Q: A phenylalanine sits on a helix in this site, with charged loops nearby. What protein is it, and what is the starting binder?

A: It is a DUF429 domain-containing protein from Candidatus Aramenus sulfurataquae, facing a 64-residue helical minibinder. Every structure and outcome here is computed, not measured.

Q: The target sequence is MAFIYCGIDLAVRRKTAVGVMEGREVSVNFVKDDEEIVELCKDSRVSAIDSPLSPSRGFRHVDREMLRRGLKVLPPSFMESLVVRALRLSKHLRLIETHPTSSEKLMGLDWRSFTTSKDEFDAVICSLTAFFYDMGKALKISADDGEIYLIDFKVGLSKRGGKYVLEEGAY

The starting binder is DEIRELLKKFLREEKEDFILLLKQPNDEKGVFSESKIDYIVNSGKVSESVYELLSDYVERRLKK

Modelled complex:
């Protein structure tokens, strides 16, 4: 029986891209409402979300760890509506925080090679992060005020028939 | 101009963190020296060059 992992490229002003990974395949759904996100992800072992999971006026200490490693981030106050929404979702889903753009940089992947939608690709990377987190392979960046999980190794990833496939033996 | 007002507010209220914002890793060549950064922060103004440096990055997130 395959486990389910979700990746949530959270948005407020447009539809949210939700990656649903089952086995080694990821499908992406664009949805509007919290209830749709929860329905897609309620049976996941863990879901990864592209949003801070705590508010802050400035950079959190965990954000400064990202910066020290050469990874671009913005302070949570620049995305207050996303943080509020993410915290609401966390009451119904087991969430870990991730930053798919940083993972893509570390993995050497270019979303334009796969799709015309960066949001779609970010949701895929978020779902893979949840998968690798559960396997104990995700990079953990932590401080006293938060944890951010990334993928920092190469994977084989292809797009087939509208789904993304994580290739065996490629990590 | 939502982005310019956000940046003005952040510069006014979180000056030290604004320095970190200006020092972010950049795939393109950076143009601000330490003395230029000090001038920007002490002036309290979001110049056109600061806006141009940051706007695309901030806009992507702000409009999510």
């Amino acid at each position: 029986m395959a486990f389910i992992y979700c990746g949530i490229d959270l948005a407020v002003r447009r539809k949210t891209a939700v990656g649903v990974m089952e086995g080694r395949e990821v499908s992406v759904n664009f949805v509007k409402d919290d209830e749709e996100i929860v329905e897609l992800c309620k049976d996941s072992r863990v879901s990864a979300i592209d949003s801070p999971l705590s508010p802050s006026r400035g950079f959190r200490h965990v954000d400064r760890e990202m910066l020290r490693r050469g990874l671009k981030v913005l302070p949570p106050s620049f995305m207050e509506s996303l943080v509020v929404r993410a915290l609401r979702l966390s009451k119904h889903l087991r969430l870990i925080e991730t930053h798919p753009t940083s993972s893509e940089k570390l993995m050497g992947l270019d979303w334009r090679s796969f799709t015309t939608s960066k949001d779609e690709f970010d949701a895929v990377i978020c779902s893979l992060t949840a998968f690798f987190y559960d396997m104990g392979k995700a990079l953990k960046i932590s401080a006293d005020d938060g944890e951010i999980y990334l993928i920092d190794f190469k994977v084989g990833l292809s797009k087939r028939g509208g789904k993304y496939v994580l290739e065996e033996g490629a990590y | 101009d939502e982005i310019r007002e956000l940046l003005k507010k952040f510069l006014r209220e979180e000056k030290e963190d604004f320095i970190l914002l200006l020092k972010q890793p950049n795939d393109e060549k950076g143009v601000f020296s330490e003395s230029k950064i000090d001038y920007i922060v002490n002036s309290g103004k979001v110049s056109e060059s600061v806006y141009e440096l940051l706007s695309d990055y901030v806009e992507r997130r702000l409009k999510k």

How do they meet?

A: The binder's first, second and fourth helices surround that phenylalanine, target F78, while its tail reaches toward target D9 to R14. Each step is compared with the parent, the best design so far. Substituted residues are always the binder's, and their contact partners the target's.

Q: What about L to M at position 6, I to M at position 37 and K to Q at position 64?

A: L6 rests on F78, I37 has no steady partner, and K64 pairs with D9 and binds the L10 to R13 loop. Predicted affinity falls sharply. No reliable pose emerges, so the cause is unclear.

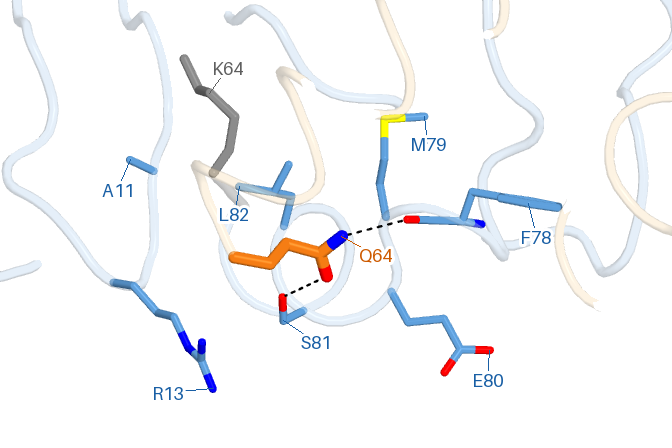
K to Q at position 64 near target R13 and F78, with old side chains gray, new ones orange and target residues blue. The close-ups each come from a single predicted structure, whose polar contacts are dashed; the discussion ignores those that don't recur across predictions.

Q: L to I at position 21, Y to F at position 57 and K to L at position 63?

A: L21 touches F59 and F78, Y57 hydrogen-bonds to the K72 and V73 backbone, and K63's backbone bonds to R14. The predicted effect is strongly negative. Docking becomes uncertain, perhaps through the missing hydroxyl or isoleucine's different branching.

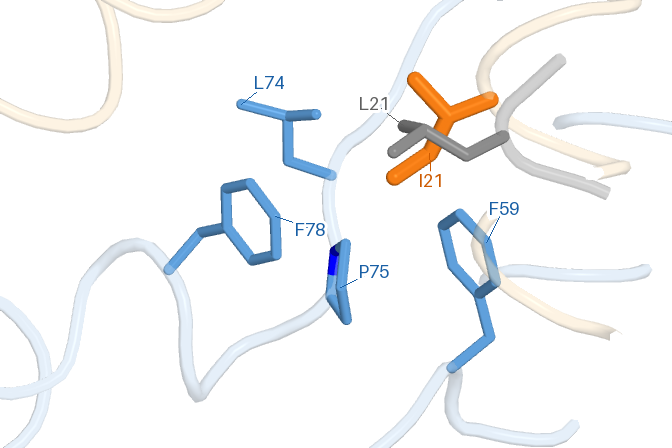
L to I at position 21, with target F59 and F78.

Q: L to M at position 6, F to L at position 10 and F to Y at position 32?

A: L6 touches F78, F10 spans G58, P75 and F78, and F32 has no steady partner. This design is more likely to bind, by the model, and becomes the parent. M6 and L10 both meet F78, Y32 stays clear, and binder K64 no longer sits near the like-charged target R14. Better packing or less repulsion may contribute.

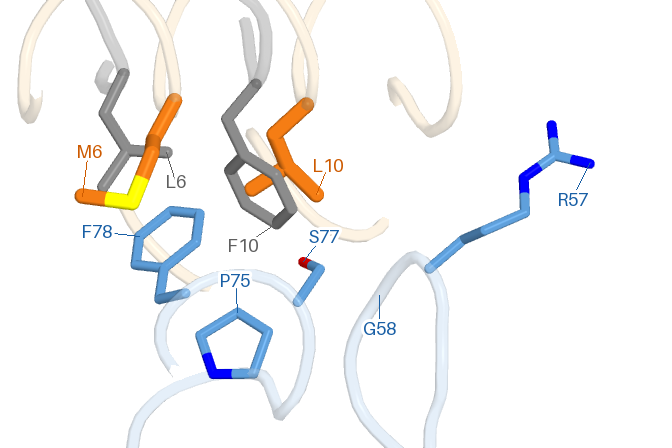
L to M at position 6 and F to L at position 10, with target P75 and F78.

Q: E to N at position 2, L to Q at position 10 and K to E at position 64?

A: E2 pairs with R13, L10 touches F78, and K64 makes backbone bonds with V12 and R13. Predicted affinity falls. N2 loses its partner, Q10 still meets F78, and E64 moves to T101. Binder K63 also loses its salt bridge to target D9, suggesting a dislodged tail.

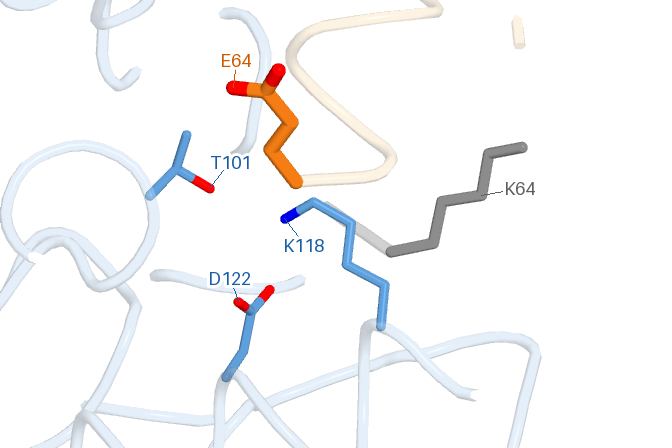
K to E at position 64, with target T101 and K118.

Q: E to P at position 13, D to E at position 17 and L to Y at position 21?

A: E13 pairs with R57, D17 bonds to R64 and the F59 backbone, and L21 lies against F59 and F78. The design is far less likely to bind, by the model. No clear pose forms; proline may distort the first helix, and the longer side chains may not fit.

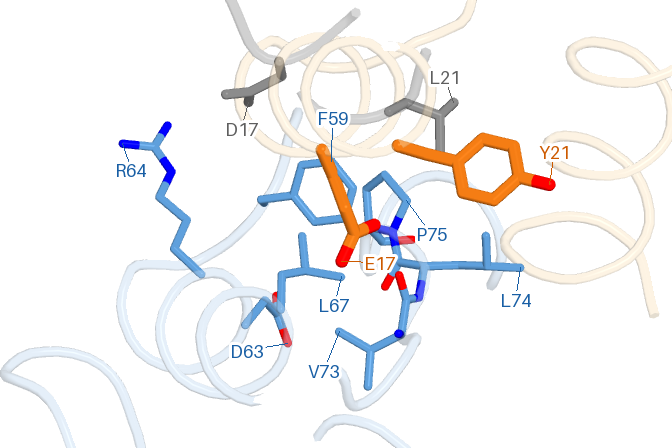
D to E at position 17 and L to Y at position 21, overlaid beside target F59 and R64.

Q: Q to Y at position 24, V to M at position 58 and R to L at position 61?

A: Q24 touches L67 and hydrogen-bonds to K72, V58 meets L74 and F78, and R61 lies along K72 and L74. Predicted affinity falls steeply. L61 keeps both neighbours, but Y24 loses the hydrogen bond and M58 loses L74, which may explain it.

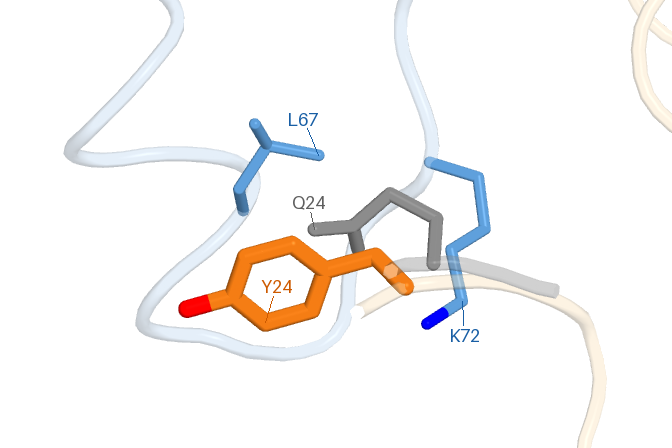
Q to Y at position 24, with target L67 and K72.

Q: L to M at position 10, E to K at position 13 and E to R at position 14?

A: L10 touches F78, and both glutamates pair with R57. Predicted affinity is about unchanged, and the parent stays. M10 keeps F78, K13 loses contact, and R14 lies against R57 and G58. Both salt bridges go, as does binder D17's bond to target F59, so these seem dispensable here.

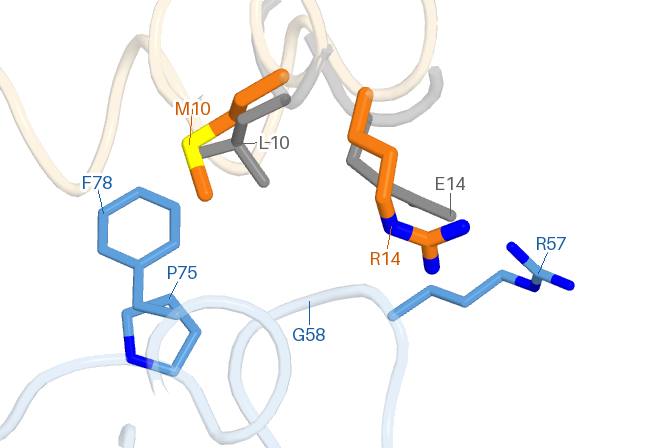
L to M at position 10 and E to R at position 14, with target R57 and F78.

Q: L to I at position 20, L to V at position 21 and V to A at position 58?

A: L20 covers F59, R64 and L67, while L21 and V58 both reach F78. The predicted effect is heavily negative. The binder finds no dependable placement, plausibly because shorter or differently branched side chains leave hydrophobic gaps.

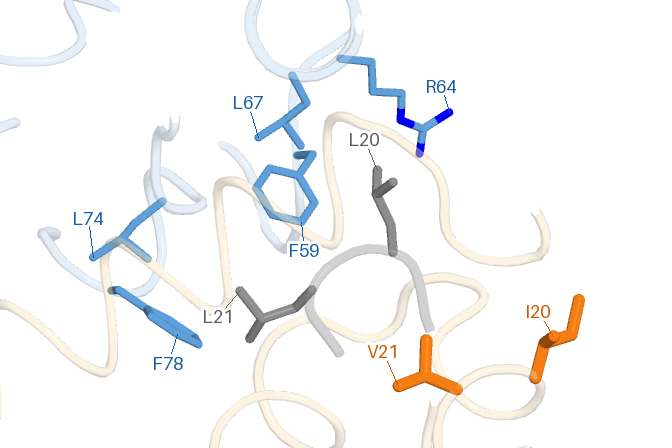
L to I at position 20 and L to V at position 21, overlaid beside target F59 and F78.

Q: E to W at position 14, L to V at position 21 and K to Q at position 64?

A: E14 pairs with R57, L21 contacts F59 and F78, and K64 holds V12 and R13. Predicted affinity falls a long way. The pose is unresolved; valine may be too short to reach both rings.

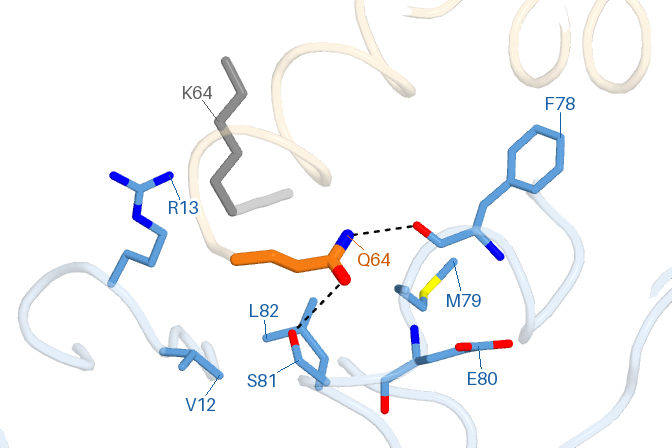
K to Q at position 64, with target V12 and R13.

Q: L to T at position 10, L to Q at position 20 and R to L at position 61?

A: L10 meets F78, L20 covers F59, R64 and L67, and R61 touches K72 and L74. The result is less likely to bind, by the model. T10 only grazes F78, Q20 keeps just F59, and L61 just L74. The tail's backbone bonds to V12 and R13 also go. Thinner packing is a likely cause.

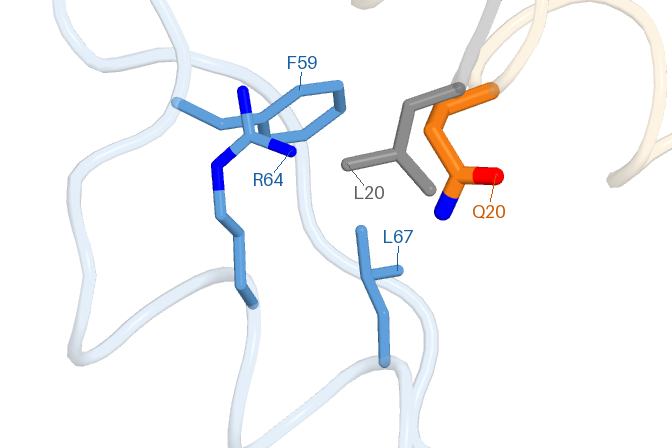
L to Q at position 20, with target F59, R64 and L67.

Q: E to Q at position 2, L to M at position 21 and R to M at position 61?

A: E2 pairs with R13, L21 meets F59 and F78, and R61 meets K72 and L74. Predicted affinity falls greatly. Q2 loses contact, M61 touches L74 and M79, and M21 leaves both rings for L67. Hydrophobicity alone seems insufficient at position 21.

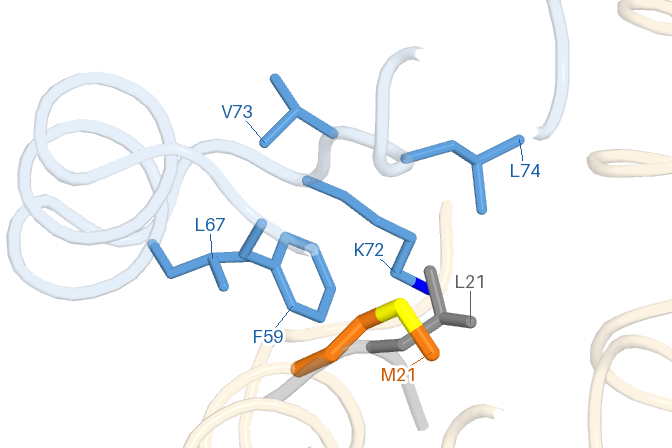
L to M at position 21, with target F59 and L67.

Q: E to R at position 14, D to F at position 17 and K to F at position 64?

A: E14 pairs with R57, D17 with R64, and K64 binds V12 and R13. The predicted effect is severely negative, with no trustworthy pose. Arginine at position 14 is tolerated in an earlier step, so suspicion falls on the bulky phenylalanines.

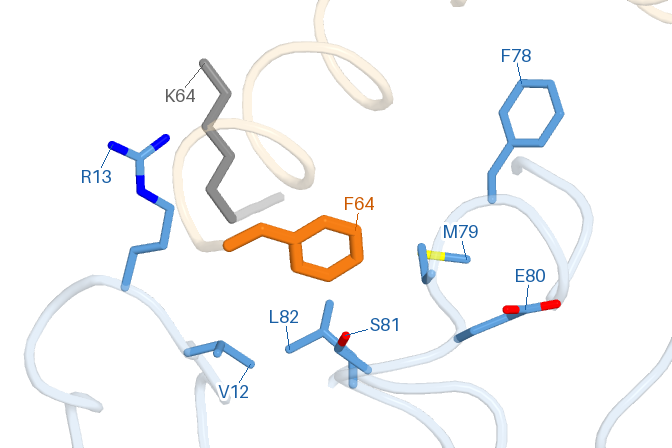
K to F at position 64, with target V12 and R13.

Q: L to F at position 10, D to K at position 17 and L to E at position 21?

A: L10 and L21 touch F78, and D17 pairs with R64. This variant is much less likely to bind, by the model. It docks unreliably, possibly because K17 faces a positive charge and E21 brings a charge into hydrophobic packing.

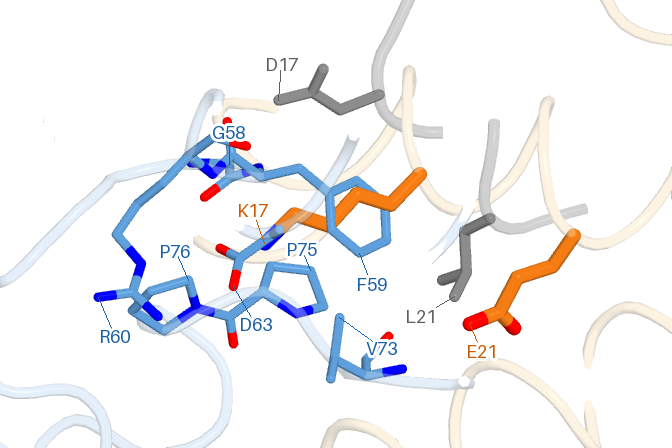
D to K at position 17 and L to E at position 21, overlaid beside target G58 and F59.

Q: E to V at position 2, D to E at position 17 and K to E at position 63?

A: E2 pairs with R13, D17 with R64, and K63 with D9 and D50. Predicted affinity falls drastically. No convincing complex forms; the two aspartates would probably repel E63, and E17 may be too long.

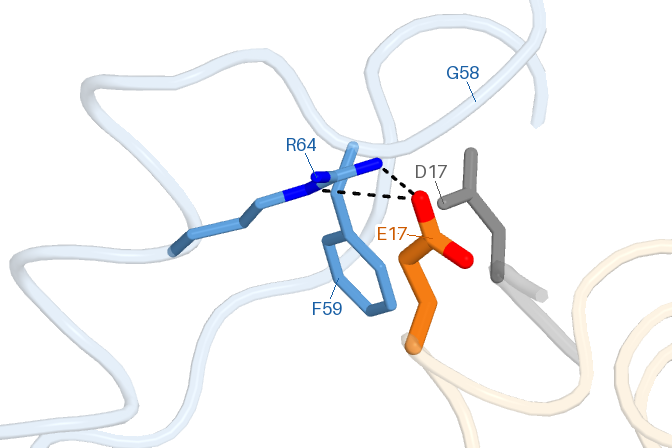
D to E at position 17, with target F59 and R64.

Q: R to E at position 61, L to V at position 62 and K to Q at position 64?

A: R61 touches K72 and L74, L62 touches L74 and F78, and K64 binds V12 and R13. The predicted effect is negative. E61 keeps both neighbours, Q64's backbone shifts to R14, and V62 loses F78, perhaps for lack of reach.

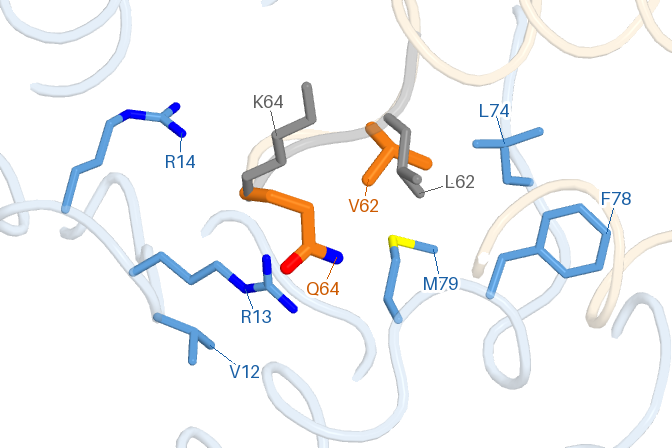
L to V at position 62 and K to Q at position 64, with target R14 and F78.

Q: Q to K at position 24, Y to W at position 57 and R to S at position 61?

A: Q24 touches L67 and bonds to K72, Y57 brushes K72 and L74, and R61 rests on both. Predicted affinity falls sharply. W57 packs against that pair, but S61 keeps only L74 and K24 loses contact, possibly repelled by K72. New salt bridges elsewhere evidently do not compensate.

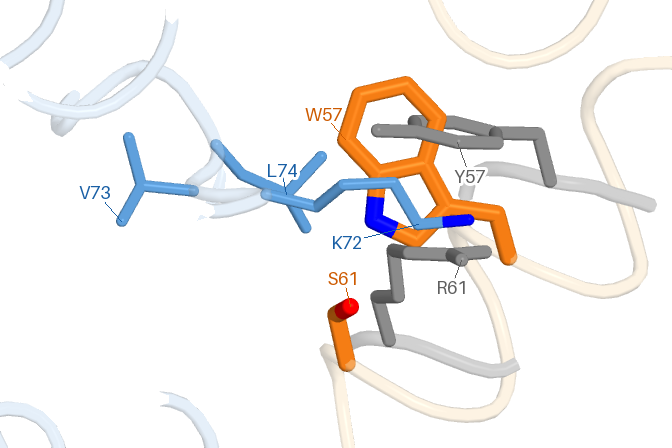
Y to W at position 57 and R to S at position 61, with target K72 and L74.

Q: L to S at position 20, E to L at position 28 and K to V at position 64?

A: L20 covers F59, R64 and L67, E28 grazes K72, and K64 binds V12 and R13. The design is far less likely to bind, by the model. The pose shifts: S20 keeps only F59, L28 loses contact, and V64 just brushes L82. Serine probably covers too little.

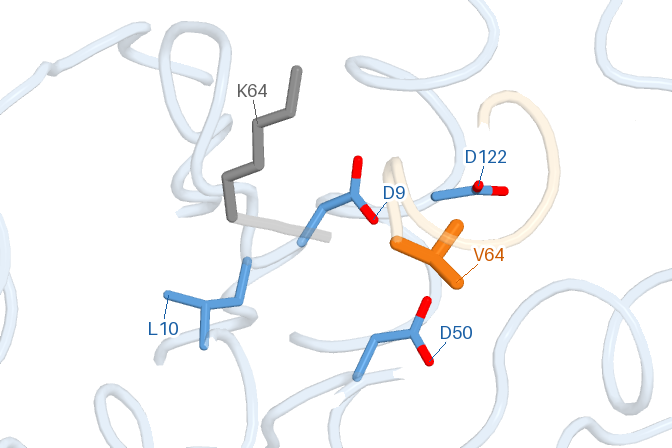
K to V at position 64, with target D9 and D50.

Q: E to Q at position 14, L to E at position 20 and L to V at position 21?

A: E14 pairs with R57, and both leucines lie against F59. The predicted effect is strongly negative. Placement is uncertain, plausibly because that ring loses its hydrophobic cover.

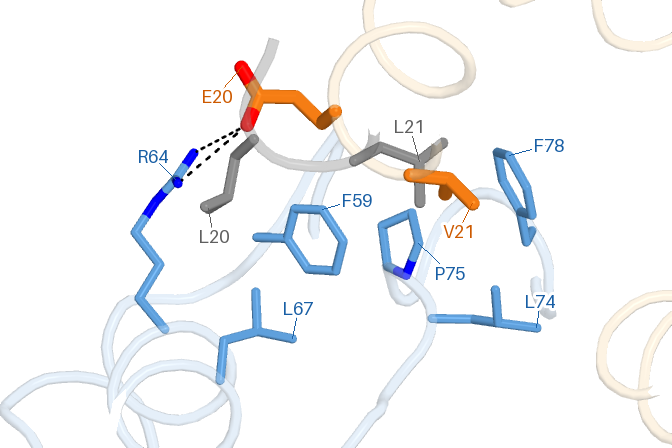
L to E at position 20 and L to V at position 21, with target F59 and L67.

Q: P to A at position 25, S to K at position 49 and K to Q at position 64?

A: P25 and S49 have no steady partners, and K64 makes backbone bonds with V12 and R13. Predicted affinity rises, making this the parent. A25 and K49 stay clear, Q64 keeps those bonds, and binder D27 gains a salt bridge with target K72. Removing proline may steady the second helix, though no substitution is isolated.

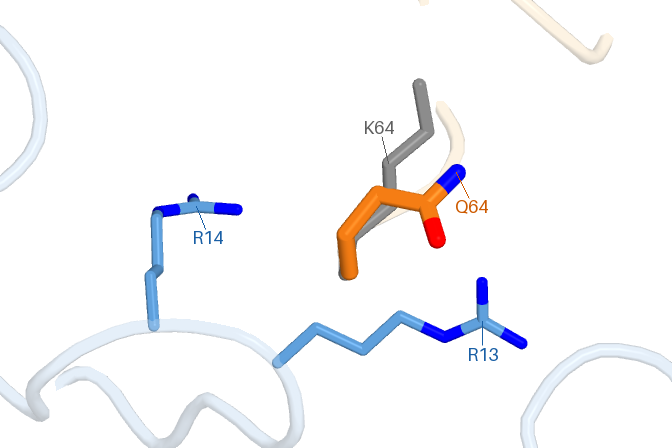
K to Q at position 64, with target R13 and R14.

Q: Which design is best overall?

A: That one, carrying M6, L10, Y32, A25, K49 and Q64: DEIREMLKKLLREEKEDFILLLKQANDEKGVYSESKIDYIVNSGKVSEKVYELLSDYVERRLKQ

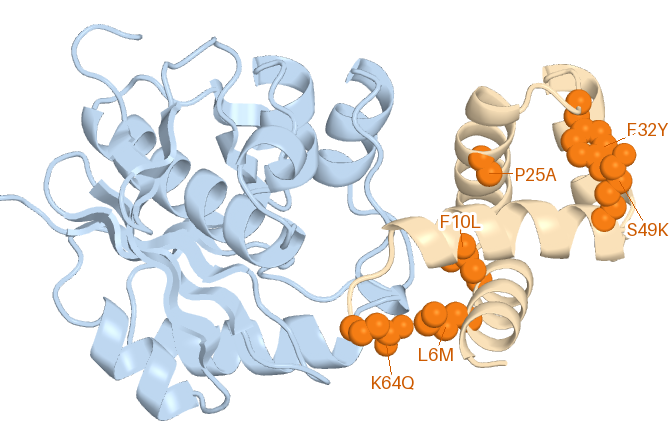
The final complex, with the target pale blue, the binder pale orange and changed side chains as orange spheres.

Q: What does this target want from a binder?

A: The predictions favor hydrophobic cover for target F59, L74 and F78: binder leucines at 20, 21 and 62, valine at 58, and leucine or methionine at 6 and 10. Around it, they favor binder D17 facing target R64, Q24 and D27 facing K72, and K63 between D9 and D50. The long binder R61 lies along target L74, and position 64 grips V12 and R13 through its backbone, as lysine or glutamine. The salt bridges to target R57 look optional.

Avoid shortening or adding polarity to the hydrophobic residues, or reversing the charges at 17 and 63. Even conservative substitutions at 17 and 21 accompany large predicted losses. Because substitutions always come in groups, each preference remains an inference.